Nanobody variants against an Acinetobacter Xre-like antitoxin

This site sets acidic side chains and exposed loop backbone beside aromatic and aliphatic groups on helices. A binder has to cover the nonpolar surface while offering partners to the polar groups it takes out of water. The target is an antitoxin Xre-like helix-turn-helix domain-containing protein from Acinetobacter, and the binder is a 122-residue nanobody. All structures and binding changes here are computed predictions, with nothing measured at the bench.

Target sequence: MNTSSEQTLNNKTILAKAFFNASEQLNLSQTQLAVILGISEPAINKLRSECQIDPLSQQGERALSVIRLFKSLYDLSGGDRDWIQQFLKTKNQVTRGIPLKQIETAHGLVTVLQFVESSIQR

Starting nanobody: QWQLVESGGGLVQAGGSLRLSCTASGFTFRSNTVGWYRQTAGNEREWVAFINKVGKTLYADSVKGRFTISRDNAKNTVYLQMNSLKPEDTAVYYCATSIRRPEDYEPAEKYWGQGTPVTVSS

Modelled complex:
Amino acid sequence: MNTSSEQTLNNKTILAKAFFNASEQLNLSQTQLAVILGISEPAINKLRSECQIDPLSQQGERALSVIRLFKSLYDLSGGDRDWIQQFLKTKNQVTRGIPLKQIETAHGLVTVLQFVESSIQR
Amino acid sequence: QWQLVESGGGLVQAGGSLRLSCTASGFTFRSNTVGWYRQTAGNEREWVAFINKVGKTLYADSVKGRFTISRDNAKNTVYLQMNSLKPEDTAVYYCATSIRRPEDYEPAEKYWGQGTPVTVSS
Repeated sequence: MNTSSEQTLNNKTILAKAFFNASEQLNLSQTQLAVILGISEPAINKLRSECQIDPLSQQGERALSVIRLFKSLYDLSGGDRDWIQQFLKTKNQVTRGIPLKQIETAHGLVTVLQFVESSIQR
Repeated sequence: QWQLVESGGGLVQAGGSLRLSCTASGFTFRSNTVGWYRQTAGNEREWVAFINKVGKTLYADSVKGRFTISRDNAKNTVYLQMNSLKPEDTAVYYCATSIRRPEDYEPAEKYWGQGTPVTVSS
């Protein structure tokens, strides 16, 4: 369907914009983005310049997790960038590590995301 | 108009305690993260403690175990209980809150009180 192809392209652009906005507000470096998405730094630059991330790809699933993390931290903090940075950099007794380092692995990202999302609900 | 008013500062001997208050007028803290910061002469303002809208707290390492931040939404007030005070805690203490912009995930605007001076004598 013609509209399906246009919607697929729009969704890739929407995901990329959301991901790079979240990444900037989380203050994630190029190196950290590469590790989190499981791709090279040049590939991060390519995603940024093309403004396209496929939501159905592995990179897309990880990008969605980062966006969810950012939105949850934003909601908990009322958008306070200093709070978000202090949360990420401070050892967390429940997740048993420094969240900023933990999100560099798939397991650690899930652990931190689950903690943050449970905090919103309670 | 709205404002943040700090109170409770003063002169105290080392080992003593003070309780700082931050009361908002013209708006409610209910949906906001509130933080305490401090500034010594010749230095940048440093973060001390945060409390988010659901009551989760974060503390700087230098005050952990000695300071407690709390909120009373019914009184529209946030407190900083400071125990076991040291001369190094001498500073002007500021409260600050972030007011989220509606309908987007942009960084929230941060608003500051006038500050309350705390002096800890040896």

Numbering runs sequentially along each chain, without an antibody scheme. Substitutions are always in the binder and are made on the running best, initially the starting design.

Variant 1. Y to L at position 105, in CDR3, where the tyrosine lies against target F70, K71 and Y74 and its backbone hydrogen-bonds to target Q25. No effect on affinity is expected. Leucine keeps these contacts, suggesting that the ring is dispensable, while the salt bridge to target D75 passes from binder R100 to K53. The start remains the running best.

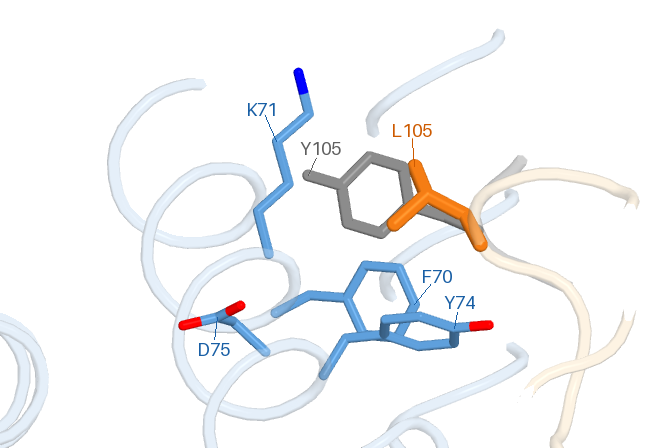
Y (gray) to L (orange) at position 105, with target F70, K71, Y74 and D75 in blue. Here and below, any dashes link polar atoms that lie close in one sampled model; the text follows the consensus of the predictions, so the two can differ.

Variant 2. F to Y at position 50, P to H at 107 and A to T at 108. In CDR2, F50 rests on target D82, W83 and Q86; in CDR3, P107 touches target Q25 and A108 meets target G79. Once these substitutions are made, the predicted interaction is severely undermined. No reliable pose emerges, so the damage cannot be traced to any one position.

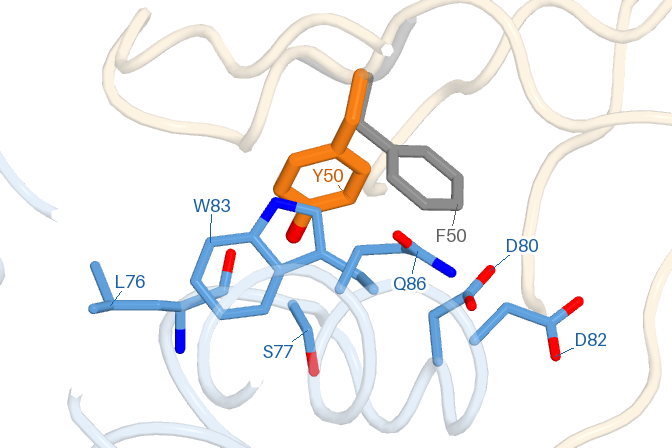
F to Y at position 50, overlaid on the earlier pose, near target D80, D82, W83 and Q86.

Variant 3. T to V at position 33 and F to Y at 50. In CDR1, T33 hydrogen-bonds to the backbone of target S77 and touches W83, which binder F50 also covers. Modelled affinity about matches the running best, and neither substitution is kept. V33 bonds to target S77 through its own backbone, and Y50 retains the phenylalanine's contacts, though binder Y37 loses its hydrogen bond to target D82. Tyrosine seems tolerable, which casts suspicion on positions 107 and 108 in variant 2.

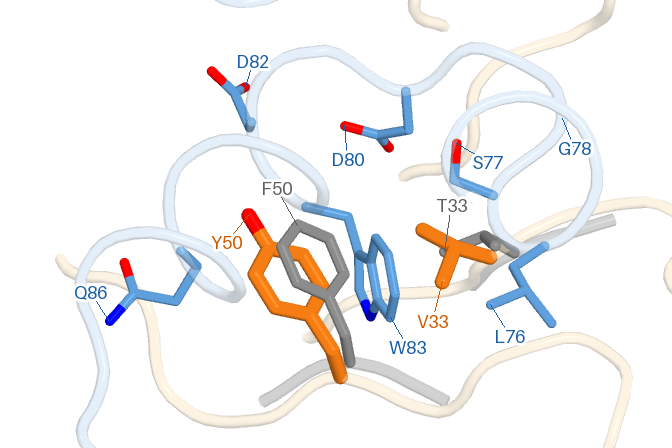
T to V at position 33 and F to Y at 50, near target S77, D80, D82, W83 and Q86.

Variant 4. A to L at position 108, where alanine sits against target G79, their backbones joined by a hydrogen bond. Should this be adopted, the target is expected to be held more weakly. The new pose is uncertain, but such a close backbone approach plausibly leaves little room for leucine.

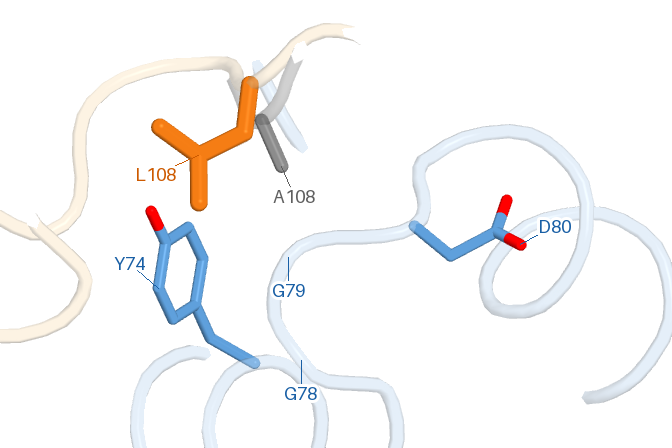
A to L at position 108, with target Y74, G78, G79 and D80.

Variant 5. Y to F at position 105 removes the hydroxyl from the ring facing target F70, K71 and Y74. According to the prediction, this variant binds much like the running best, which stays. The contacts are unchanged, so the hydroxyl appears to add little.

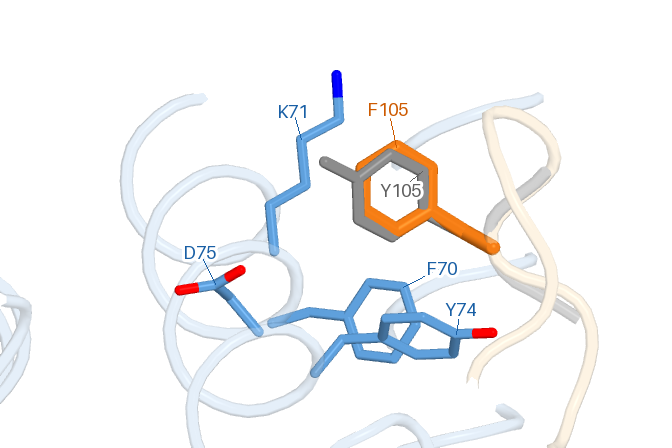
Y to F at position 105, with target F70, K71, Y74 and D75.

Variant 6. K to I at position 53, L to F at 58 and Y to M at 105. In CDR2, K53 hydrogen-bonds to the backbone of target D75, and L58 touches target W83, Q86 and F87; Y105 lies by target Y74. The predicted effect on affinity is detrimental, and the binder cannot be placed reliably. Since position 105 accepts other nonpolar residues, branching at 53 or extra bulk at 58 seems the likelier cause.

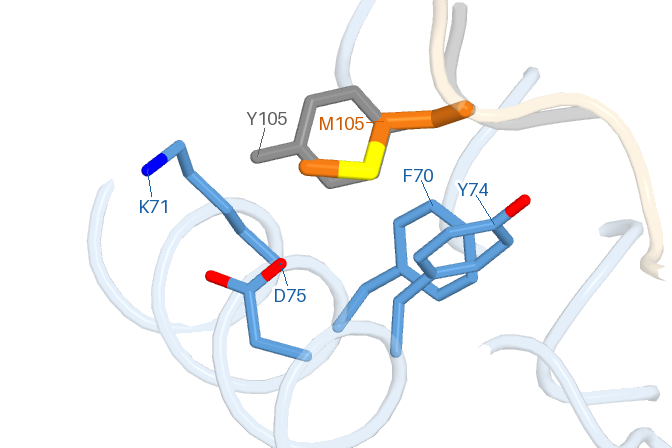
Y to M at position 105, with target F70, K71, Y74 and D75.

Variant 7. F to I at position 50 and S to D at 98. F50 covers target W83 and its neighbours, while S98 in CDR3 hydrogen-bonds to target D80. With both in place, the modelled interaction is greatly weakened and its geometry unresolved. A carboxylate facing target D80 could be repelled, and losing the ring could loosen packing; either might suffice.

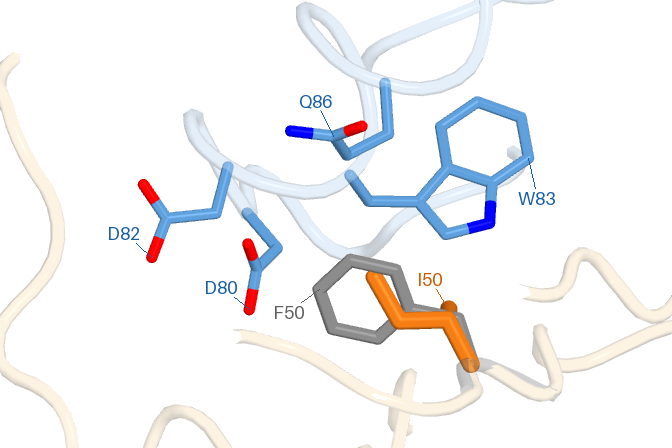
F to I at position 50, overlaid on the earlier pose, with target D80, D82, W83 and Q86.

Variant 8. F to R at position 50, K to R at 53 and D to F at 104. F50 contacts target W83, K53 reaches target D75, and D104 in CDR3 has no steady partner. Computed affinity falls far below the running best. There is no dependable structure to inspect, but burying a charge in place of the ring at 50 is a plausible cost.

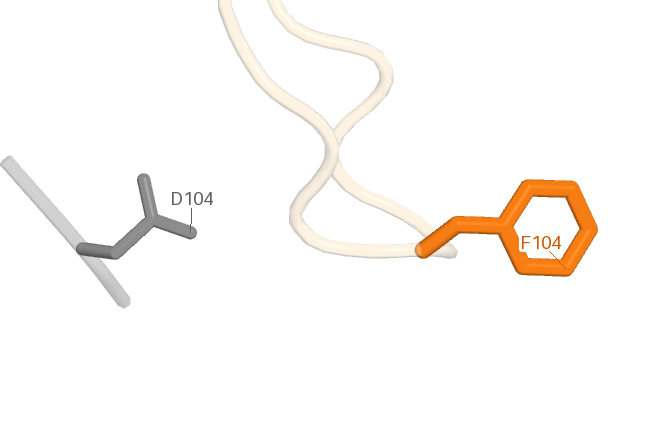
D to F at position 104, overlaid on the earlier pose, with no target residue near enough to draw.

Variant 9. F to K at position 50, N to Y at 52 and K to R at 110. F50 lies on target W83, N52 in CDR2 touches target L76, and K110 in CDR3 forms salt bridges with target D80 and D82. If these are adopted, the predicted hold is far weaker. The pose is again unreliable. Every variant lacking an aromatic residue at 50 has fared badly, although none isolates that change.

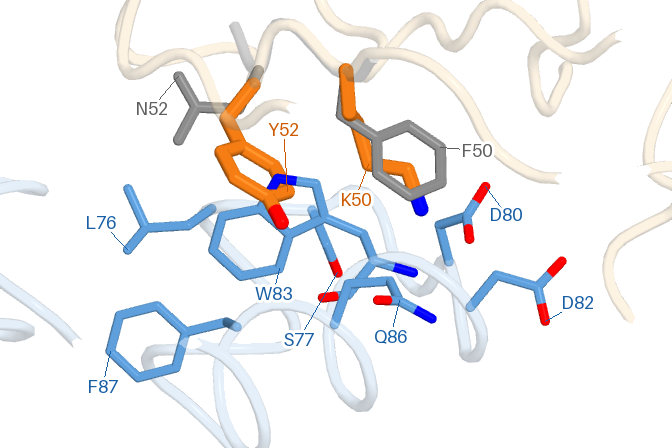
F to K at position 50 and N to Y at 52, overlaid on the earlier pose, near target L76, D82, W83 and Q86.

Variant 10. K to F at position 53 and Y to R at 105 replace a hydrogen-bond donor to the target D75 backbone and a ring against target F70, K71 and Y74. The prediction has this variant binding about as well as the running best, so it is set aside. F53 rests on target D75 and L76. R105 keeps the tyrosine's contacts and pairs with target D75, but approaches the positive target K71. Gains and costs may cancel.

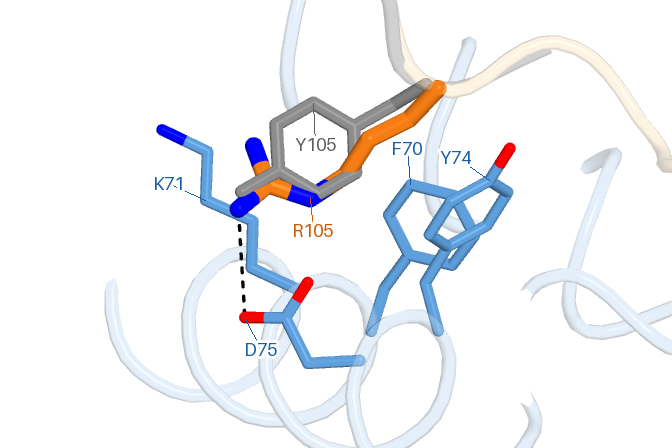
Y to R at position 105, with target F70, K71, Y74 and D75.

Variant 11. T to N at position 33, R to F at 100 and D to W at 104. T33 meets target S77 and W83, R100 in CDR3 leans on target Y74 and pairs with D75, and D104 has no lasting contact. The expected effect on affinity is strongly detrimental. Loss of the salt bridge or a poor fit at 33 could contribute, but without a trustworthy pose the cause stays open.

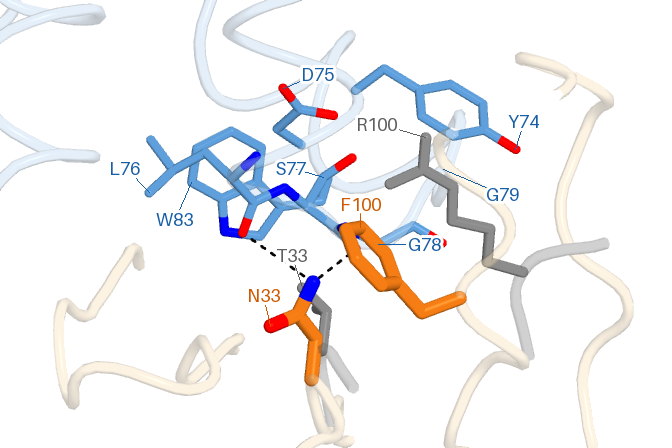
T to N at position 33 and R to F at 100, near target Y74, D75, S77 and W83.

Variant 12. K to R at position 53, facing the target D75 backbone, and Y to G at 105, beside target F70, K71 and Y74. Once both are made, the predicted interaction is preserved, and the running best stands. R53 keeps the hydrogen bond and adds a salt bridge to target D75, while G105 retains only its backbone bond to target Q25. Either packing at 105 matters little or the arginine compensates.

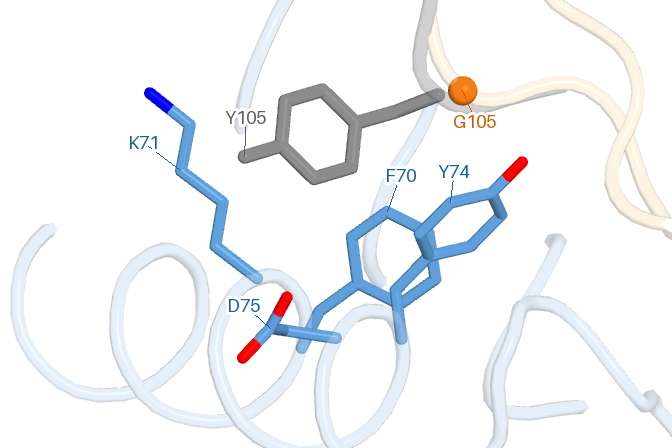
Y to G at position 105, with target F70, K71, Y74 and D75.

Variant 13. E to H at position 106, a CDR3 residue whose backbone hydrogen-bonds to target Y74. Predicted affinity is level with the running best, and glutamate stays. Histidine makes the same bond, as is reasonable for a contact that uses only the binder's main chain.

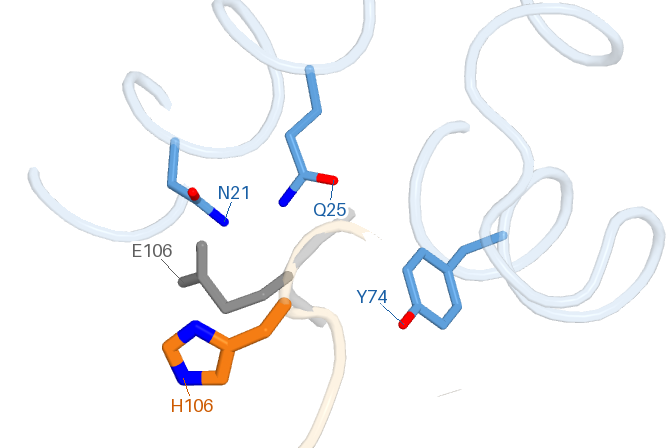
E to H at position 106, with target N21, Q25 and Y74.

Variant 14. S to R at position 31 and N to W at 52. S31 in CDR1 has no steady partner, and N52 touches target L76. With these adopted, the target is expected to be held more tightly, making this the running best. W52 lies against target W83, while R31 finds no stable contact. Binder L58 trades target W83 for T90, and binder K53 loses its bond to target D75. Aromatic packing or longer-range attraction to the acidic site may help, but the two are not separated.

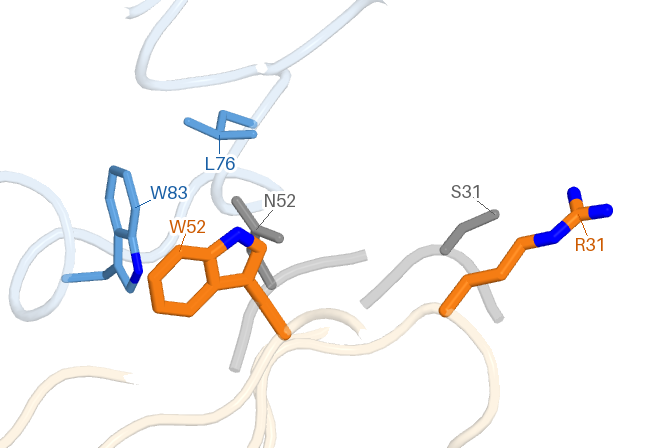
N to W at position 52 and S to R at 31, with target L76 and W83.

Variant 15. W back to N at position 52, K to M at 56 and Y to R at 105. W52 touches target W83, K56 in CDR2 has no steady contact, and Y105 now hydrogen-bonds to target D75 besides its earlier contacts. According to the prediction, this variant binds better, and all three substitutions carry forward. M56 settles against target W83, F87 and F115, N52 touches W83, and binder K53 regains target D75. R105 disengages, and binder residues 106 to 108 lose contacts too. Methionine covering the aromatic patch is an appealing explanation, though it is not tested alone.

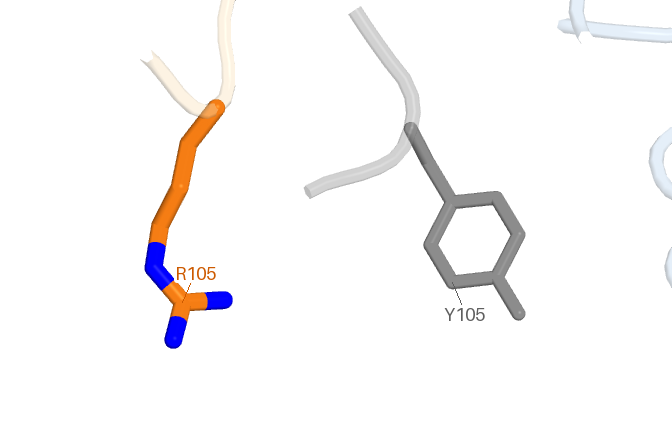
Y to R at position 105, with the old binder overlaid on the new pose and no target residue near enough to draw.

Variant 16. K to Y at position 53, where lysine now engages target D75 through packing, a salt bridge and a hydrogen bond to its backbone. The predicted effect on affinity is beneficial, and this becomes the running best. Y53 lies on target D75 and L76 and hydrogen-bonds to D75 and the backbone of target Q121. Binder R31 takes over the salt bridge and also bonds to that backbone. Tyrosine probably suits this spot by combining a packing surface with a polar tip.

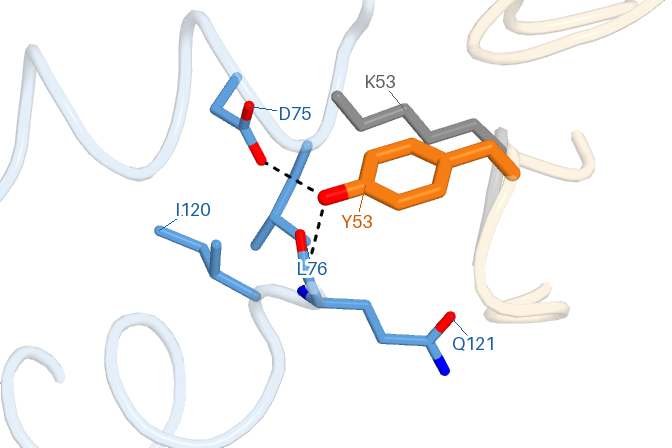
K to Y at position 53, with target D75, L76, I120 and Q121.

Variant 17. N to G at position 52, where asparagine now hydrogen-bonds to the backbone of target L76 and touches W83. Once this is made, the computed interaction is badly undermined. Glycine has no steady contact, and binder R31 and Y53 both lose their bonds to target Q121. Asparagine likely anchors CDR2 and positions its neighbours, whereas glycine leaves a gap and a more flexible loop.

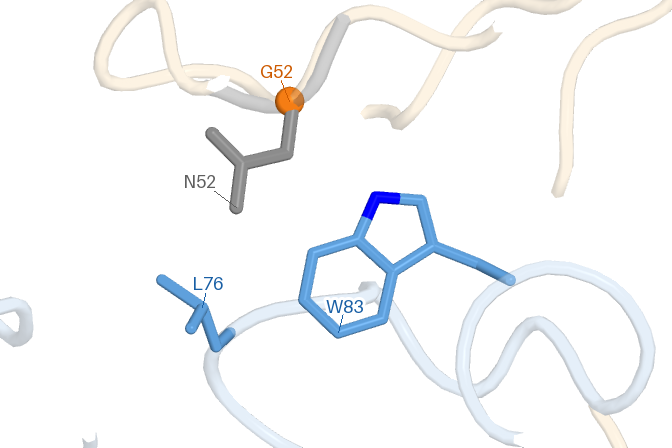
N to G at position 52, with target L76 and W83.

Variant 18. R to L at position 31, where arginine pairs with target D75 and hydrogen-bonds to the target Q121 backbone. Predicted affinity decreases relative to the running best. Leucine finds no stable partner, binder Y53 loses its hydrogen bonds, and M56 leaves target F87. Binder R100 picks up the salt bridge to D75, apparently without making up the loss, so R31 seems to support the surrounding polar network as well as supplying charge.

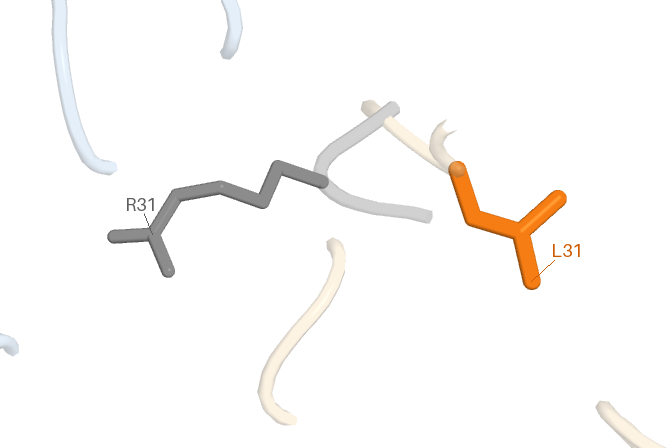
R to L at position 31, with the old binder overlaid on the new pose and no target residue near enough to draw.

The best design overall is variant 16, which has a confidently modelled interface and is predicted to bind far better than the start. It carries S to R at position 31, K to Y at 53, K to M at 56 and Y to R at 105.

Final nanobody: QWQLVESGGGLVQAGGSLRLSCTASGFTFRRNTVGWYRQTAGNEREWVAFINYVGMTLYADSVKGRFTISRDNAKNTVYLQMNSLKPEDTAVYYCATSIRRPEDREPAEKYWGQGTPVTVSS

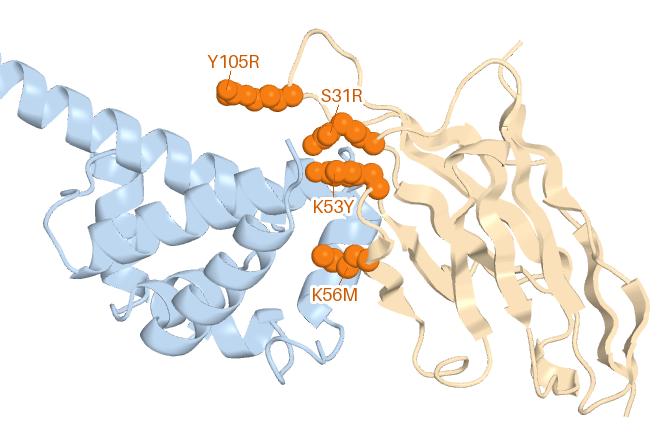
The final complex, with the target pale blue, the binder pale orange and side chains that differ from the start as orange spheres.

The predictions favor nonpolar cover for target W83 and its neighbours: an aromatic ring at binder position 50, leucine at 58 and methionine at 56. Around target D75, L76 and Q121 they favor a hydrogen-bonding group of arginine at 31, asparagine at 52 and tyrosine at 53, each supported by a single substitution, although tryptophan at 52 also serves in an earlier setting. Binder T33 meets the target S77 backbone, while binder Y37, S98 and K110 supply hydroxyls and positive charge to target D80 and D82. Position 105 accepts varied side chains, and 106 accepts histidine.

The predictions argue against glycine at 52, leucine at 31 and bulk at 108, where alanine fits against target G79. Less firmly, because the evidence comes from combined substitutions, they also discourage removing the ring at 50 or placing an acid at 98.